Mutating an antibody against molybdopterin synthase sulfur carrier subunit

The target is a bacterial molybdopterin synthase sulfur carrier subunit: MEIEVKLFATLRDYLPKGSSRFSCKMKVDGSTRVQDILSRLKIPEEMPKIILVNGVHGKKDQLLKEGDVLSIFPPVAGG

The starting antibody Fv, with heavy (HC) and light (LC) chains each numbered sequentially: VH: QITLKESGPTLVKPTQTLTLTCTFSGFLLDSIVSMDSWIRQPPGKALEWLASITWDDAIFYNPSLKSRLTVTKDTSKNQVVLTMTNMDPVDTATYYCARFDDDYNDYWGQGTLVTVSS VL: DIQMTQSPSSLSTSVGDRVTITCRASQDIRYYLAWYQQKPGKAPKLLIYDATSLQSGVASRFSGSGSGTDFTFTISSLQPEDVATYFCQQDYTIQLTFGQGTKLEIK

Predicted starting complex, target first:
């Protein structure tokens, strides 16, 4: 299974080498959760962040499936 | 060829609401990973970011202006729209829309000068 | 927010001269800095992205260097068509911020 991961602003530091400007593809299995992707990319768990899965607010414990789009943003105050 | 064009009024009175439209040509609005932004430049001053909307509909506002700003997207018209309430003479600026895409392409509209005056 | 302090504010020099413009960020922005050229009445044109990468179609006399907080933009040999305002922009945060610009003129 494969998902697309999109990281914006400061989170682009965590994209693997060879990634596009905002995105990379990652392999997952039927037990992979959002928090597992955060760990694989070494994104600090305590860092404030906005998580979208397929354009909808997602949770860290949400399971991921083939073709999912995971978008992660740092917050902007008041935004 | 991708182009962006700002449209809207060029003269606005104090306290009125400004509505600006960014029209995209040469591609469908949702067809590429991007961050689409409204940015203004007061005469003789630095550019100031106002708001952004992403391909997947995340919206971000400049915190100092958040209460006055609304961004919407109309995919049927291939447009991004900025609304800014309670205009004041200090808001006189050239307003740009811009697209920052996944392939390191940066596209800017030509800009539209908006004057806020009695 | 991240403040971008650019210097000098204006520069007047001769064709063929080396031009150097600096930009300082108020905090570490890694390499997330762009340099733009803006001519009167025109939109900004991207020259350099990610601090050092030359945009496609941009002349090789333009270059960028630096990382962290201190960044430099260089024109190796000034040409008449390079008369413009130049400014830096950080995109490390969602709130984009811009240098105030350097107006470049020919003596």
């Amino acid at each position: 299974m494969e998902i697309e991961v999109k990281l914006f602003a400061t989170l682009r530091d965590y994209l693997p080498k060879g990634s596009s400007r905002f995105s990379c593809k990652m392999k997952v299995d039927g037990s992979t959760r959002v928090q597992d992707i955060l760990s694989r990319l070494k994104i600090p768990e305590e860092m404030p962040k906005i998580i979208l899965v397929n354009g909808v607010h997602g949770k860290k414990d949400q399971l991921l499936k083939e073709g999912d789009v995971l978008s992660i943003f740092p917050p902007v105050a008041g935004g | 060829q991708i182009t962006l064009k700002e449209s809207g009024p060029t003269l606005v009175k104090p306290t009125q609401t400004l509505t600006l439209t960014c029209t995209f040509s040469g591609f469908l609005l949702d067809s590429i990973v991007s961050m689409d932004s409204w940015i203004r430049q007061p005469p003789g001053k630095a550019l100031e970011w106002l708001a952004s909307i992403t391909w997947d509909d995340a919206i971000f506002y400049n915190p100092s202006l958040k209460s006055r700003l609304t961004v919407t997207k109309d995919t049927s018209k291939n447009q991004v729209v900025l609304t800014m309430t309670n205009m004041d003479p200090v808001d006189t600026a050239t307003y740009y829309c811009a697209r920052f895409d996944d392939d390191y392409n940066d596209y800017w509209g030509q800009g539209t000068l908006v004057t806020v005056s009695s | 927010d991240i403040q971008m302090t650019q210097s000098p504010s204006s520069l007047s020099t001769s064709v063929g001269d080396r031009v150097t413009i600096t930009c300082r960020a108020s905090q570490d922005i890694r390499y997330y800095l762009a340099w733009y050229q803006q001519k009167p009445g025109k939109a900004p044109k991207l020259l350099i992205y990610d601090a050092t990468s030359l945009q496609s179609g941009v002349a090789s006399r333009f270059s960028g260097s630096g990382s962290g907080t201190d960044f430099t933009f260089t024109i190796s040999s000034l040409q008449p068509e390079d008369v413009a305002t130049y400014f830096c922009q950080q995109d490390y945060t969602i709130q984009l911020t811009f240098g105030q610009g350097t107006k470049l003129e020919i003596k």

All the structures and outcomes described here are computed predictions, and none comes from an experiment.

Q: What does HC Y61V, in CDR-H2, do to the starting design?

A: The two designs perform about equally in silico. Tyrosine only grazes target V76, and valine does the same, so the ring appears to add little. The starting design remains the running best.

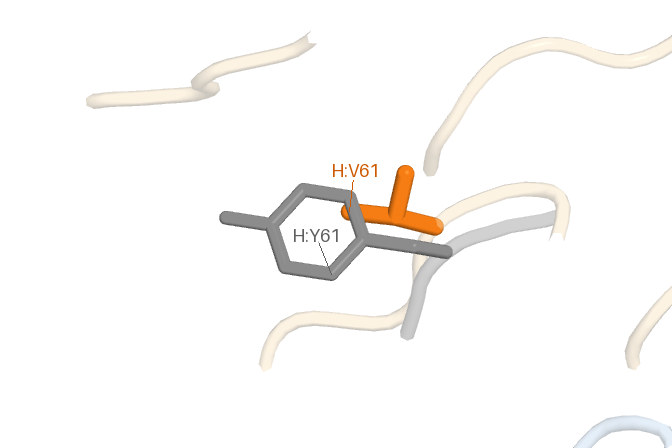
HC Y61V, with the old side chain in gray and the new in orange; target residues, blue in the close-ups, are too distant to appear here. Only one of the repeated predictions is pictured each time, with dashes for its possible hydrogen bonds; the description keeps to bonds found in a majority of the models.

Q: What happens with HC D106G, in CDR-H3?

A: It outperforms the starting design in silico and becomes the running best. The aspartate forms a salt bridge with target R21, whereas glycine has no lasting contact. Elsewhere, LC I94 trades its packing against target F73 for target A9. These contacts do not readily explain the gain. Perhaps glycine lets the loop settle more comfortably, and the bridge is dispensable because LC D91 also pairs with that arginine.

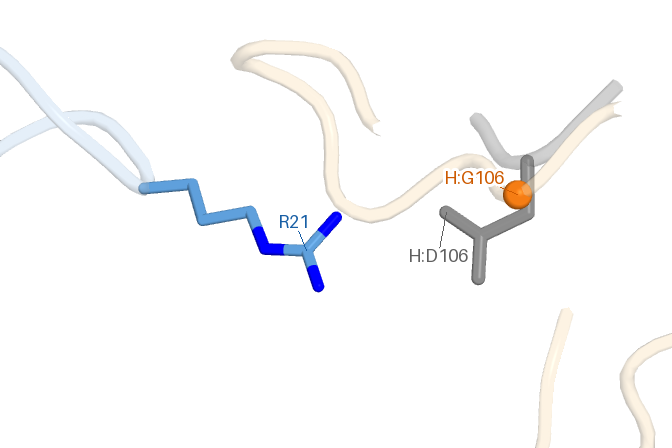
HC D106G beside target R21.

Q: With HC G106 carried forward, how does the neighboring mutation HC N105D fare?

A: This design underperforms the running best in silico. Both residues only brush target R21, though HC P63 gains a contact with target G79. The new negative charge finds no salt bridge, and it may be unwelcome in a loop already rich in aspartates.

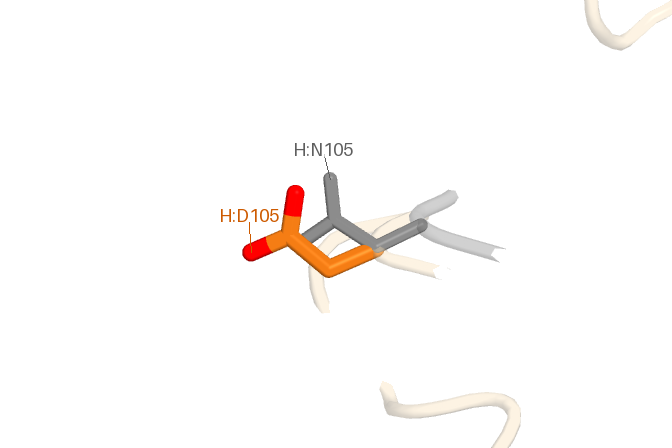
HC N105D, with no target residue near enough to be drawn.

Q: Suppose LC R30Y in CDR-L1 and LC I94M in CDR-L3 are made together. What follows?

A: The pair underperforms by a wide margin, and no reliable placement on the target is predicted. In the running best, LC R30 lies against target D13 and forms a salt bridge with it, while LC I94 nestles against target A9, P74 and V76. Tyrosine gives up the charge, and flexible methionine may fit the nonpolar patch less neatly than branched isoleucine. Either or both could be responsible.

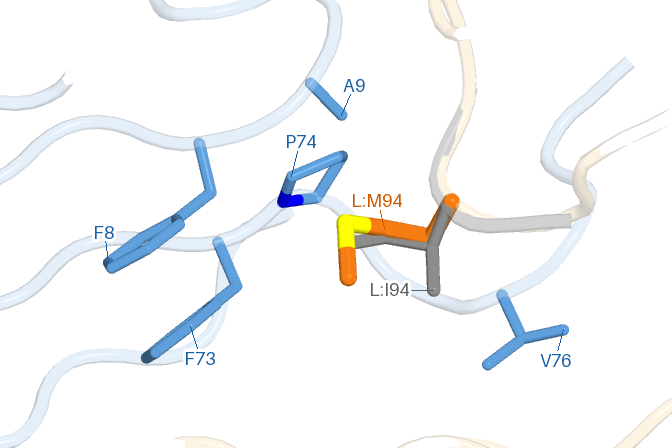
LC I94M among target F8, A9, F73, P74 and V76.

Q: How about LC T93I, in CDR-L3?

A: In silico, it underperforms the running best. Threonine skims target A9 and G79, and isoleucine skims target A9 and T10. HC W55 picks up packing against target F8, but LC I94 loses target A9. The larger, greasier side chain seems to disturb its neighbor without finding a firm contact of its own.

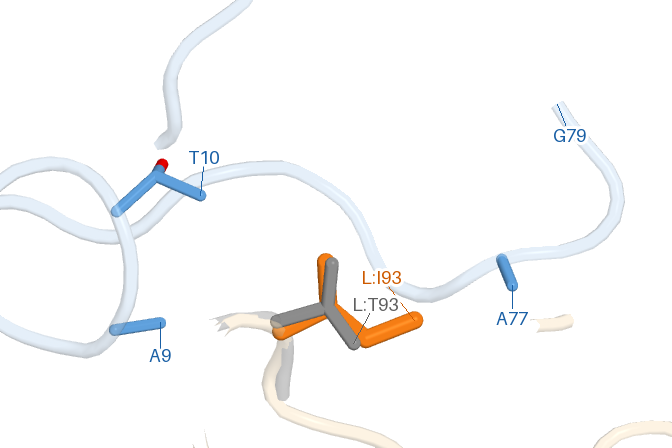
LC T93I near target A9, T10, A77 and G79.

Q: What comes of combining HC Y104G in CDR-H3 with LC Y92A in CDR-L3?

A: The design greatly underperforms, and its position on the target becomes uncertain. Before the change, HC Y104 rests against target R21, while LC Y92 packs against target T10 and shares a backbone hydrogen bond with it. Alanine could in principle keep that bond, but neither small residue replaces the broad surface of a ring. Lost packing is a plausible cause, although the two mutations cannot be judged separately.

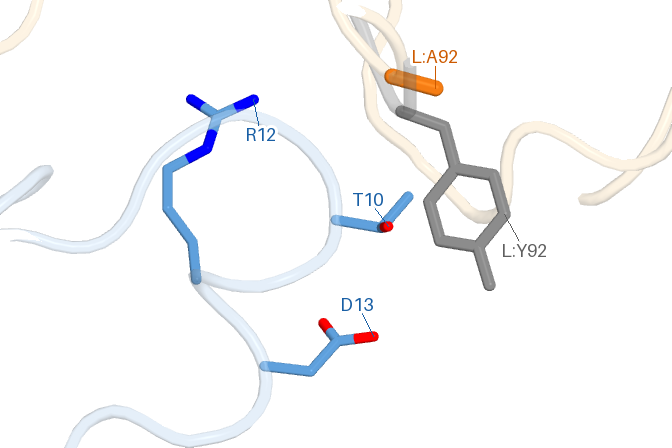
LC Y92A with target T10, R12 and D13.

Q: And HC F60I in CDR-H2, together with HC D102M in CDR-H3?

A: This combination also underperforms heavily in silico, with no dependable model of the complex. HC F60 ordinarily covers the hydrophobic target residues F73 and V76. HC D102 hydrogen-bonds to target S23 and the backbone of target R21 and F22, and also packs against that phenylalanine. Methionine cannot reproduce a carboxylate's hydrogen bonds, and isoleucine lacks an aromatic face, so both losses may contribute.

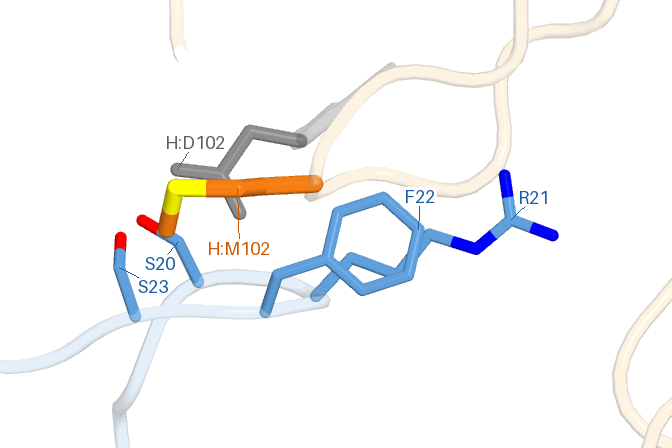
HC D102M, laid onto the earlier design's pose, with target S20, R21, F22 and S23.

Q: Where do HC D103E in CDR-H3 and LC Q27I in CDR-L1 leave the design?

A: Together they underperform the running best. Neither position holds a steady contact with the target before or after mutation, so the contacts leave this result unexplained.

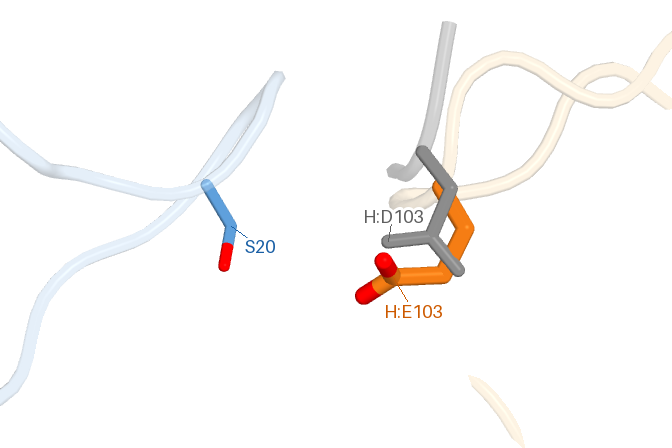
HC D103E near target S20.

Q: What is the effect of LC Y32L, in CDR-L1?

A: It underperforms severely in silico, and the complex can no longer be placed with confidence. The tyrosine packs against target R12 and D13 and hydrogen-bonds to both the backbone and the side chain of that aspartate. Leucine has neither a flat ring nor a hydroxyl, which suggests that hydrophobic bulk alone is a poor match for this charged, helical patch.

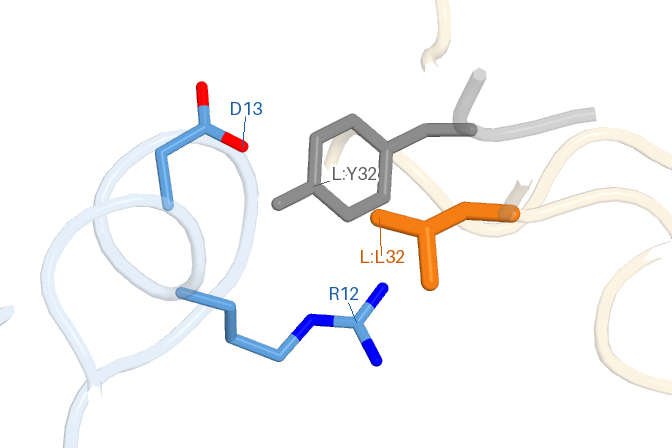
LC Y32L beside target R12 and D13.

Q: How does a design with HC M35L in CDR-H1 and LC T93L in CDR-L3 compare?

A: It underperforms the running best. HC M35 reaches target F8, and the shorter, branched leucine loses that contact. LC L93 only brushes target A9, T10 and G79, little more than threonine does. The missing packing may matter, but isoleucine at LC 93 is unfavorable on its own, so leucine there may share the blame.

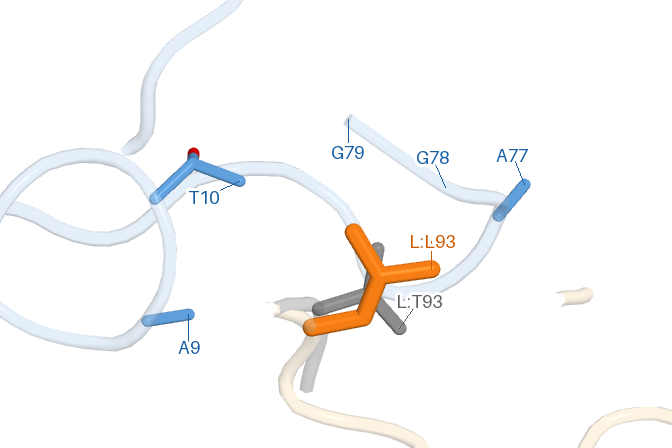
LC T93L near target A9, T10, A77, G78 and G79.

Q: What about HC Y104P, alone, in CDR-H3?

A: The design underperforms by a large margin, leaving no trustworthy pose. Proline removes the ring that lies against target R21 and also constrains the backbone. The earlier design with glycine here fares similarly, which fits a need for the ring, though that design carries a second mutation and either replacement could reshape the loop.

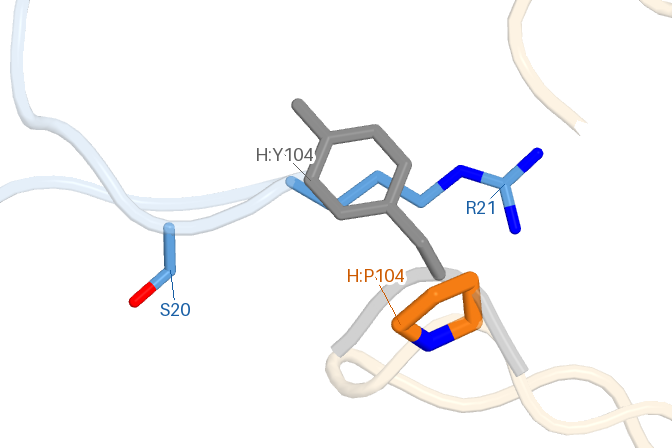
HC Y104P with target S20 and R21.

Q: What results from HC D30G in CDR-H1 plus HC D56E in CDR-H2?

A: The pair outperforms the running best in silico, and both mutations are carried forward. HC 30 has no lasting target contact in either form, and HC E56 keeps the aspartate's hydrogen bond to target S71. Across the interface, target D13 gains a hydrogen bond from LC Y92 and loses packing from LC Y32. Glutamate's longer reach or glycine's flexibility may allow a better fit, but neither mutation can be credited alone.

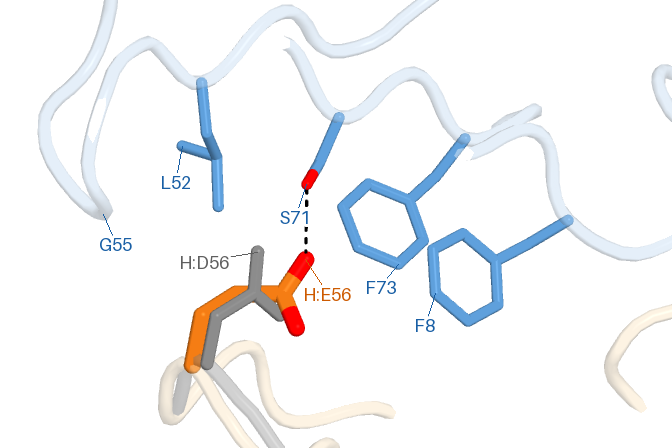
HC D56E among target F8, L52, G55, S71 and F73.

Q: On that background, what does LC D91Y in CDR-L3 do?

A: In silico it greatly underperforms, and no convincing arrangement of the complex emerges. The aspartate forms salt bridges with target R12 and R21, and its backbone hydrogen-bonds to the former. Tyrosine probably leaves these arginines short of a countercharge, and may crowd them as well.

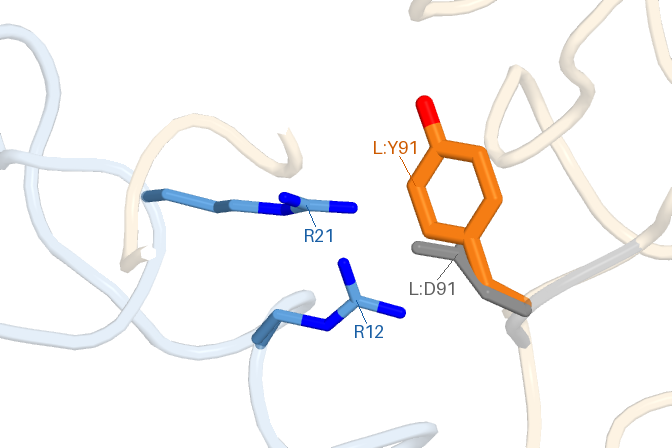
LC D91Y, laid onto the earlier design's pose, with target R12 and R21.

Q: How does HC W55D, in CDR-H2, turn out?

A: It outperforms the running best by a wide margin in silico and takes its place. Tryptophan packs against target K6 and V69, whereas aspartate forms a salt bridge with the lysine. Neighboring HC E56 now bridges to target K6 too, and hydrogen-bonds to the backbone of target G55. HC V33 gains packing against target F8, while HC D102 loses its packing against target F22. The likely lesson is that pairing with this lysine's charge is worth more than covering it with a ring, and the smaller residue may also give its neighbors room to approach.

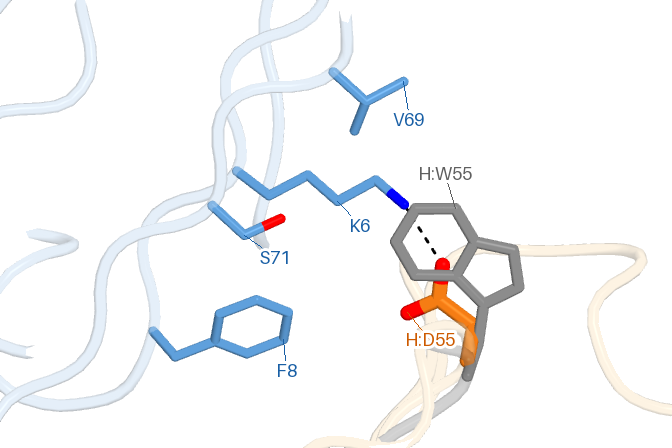
HC W55D with target K6, F8, V69 and S71.

Q: What happens with LC R30N, in CDR-L1?

A: It comes out about level with the running best and is not kept. A hydrogen bond to target D13 replaces the salt bridge, so a neutral polar partner appears sufficient. This also suggests that lost charge alone does not explain the earlier result for LC R30Y with LC I94M.

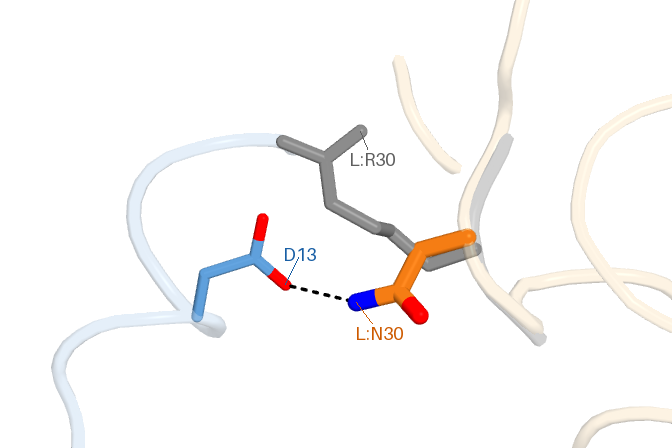
LC R30N beside target D13.

The best design overall carries HC D30G, W55D, D56E and D106G, with the LC unchanged. It far outperforms the starting design in silico, and its interface is predicted with confidence.

Its sequence is: VH: QITLKESGPTLVKPTQTLTLTCTFSGFLLGSIVSMDSWIRQPPGKALEWLASITDEDAIFYNPSLKSRLTVTKDTSKNQVVLTMTNMDPVDTATYYCARFDDDYNGYWGQGTLVTVSS VL: DIQMTQSPSSLSTSVGDRVTITCRASQDIRYYLAWYQQKPGKAPKLLIYDATSLQSGVASRFSGSGSGTDFTFTISSLQPEDVATYFCQQDYTIQLTFGQGTKLEIK

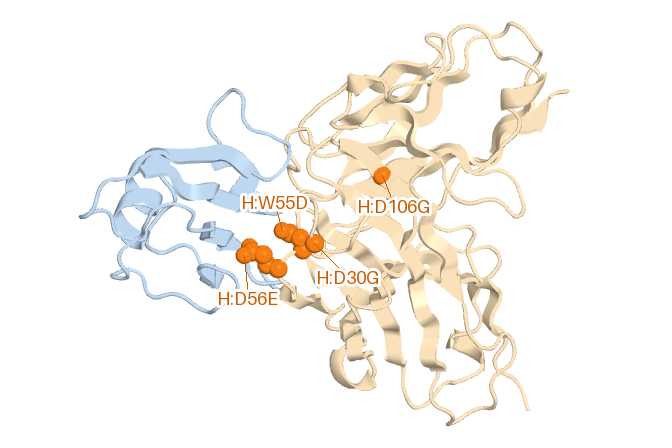
The whole final complex, with the target in pale blue, the binder in pale orange and the side chains that differ from the start as orange spheres.

The predictions favor a binder that meets this target's basic residues with well-placed acids: HC D55 and E56 at target K6, and LC D91 at target R12 and R21. Placement matters, since glycine is preferred to aspartate at HC 106, and asparagine to aspartate at HC 105. They also favor tyrosine at LC 32, against target R12 and D13, and at HC 104, against target R21. LC 30 can meet target D13 with either arginine or asparagine.

The favored design covers the hydrophobic surface around target F8, F73 and V76 with residues including HC M35, HC F60 and LC I94. It also keeps the hydrogen bonds from HC D102 to target R21 through S23, and from LC Y92 to target T10. These binder positions are changed only in paired mutations, so their individual importance is less certain.

The predictions argue against stripping the contacting tyrosines of their rings, putting bulky aromatics at HC 55 or LC 91 where an acid can pair with a target charge, and adding hydrophobic bulk at LC 93, where it finds little to pack against.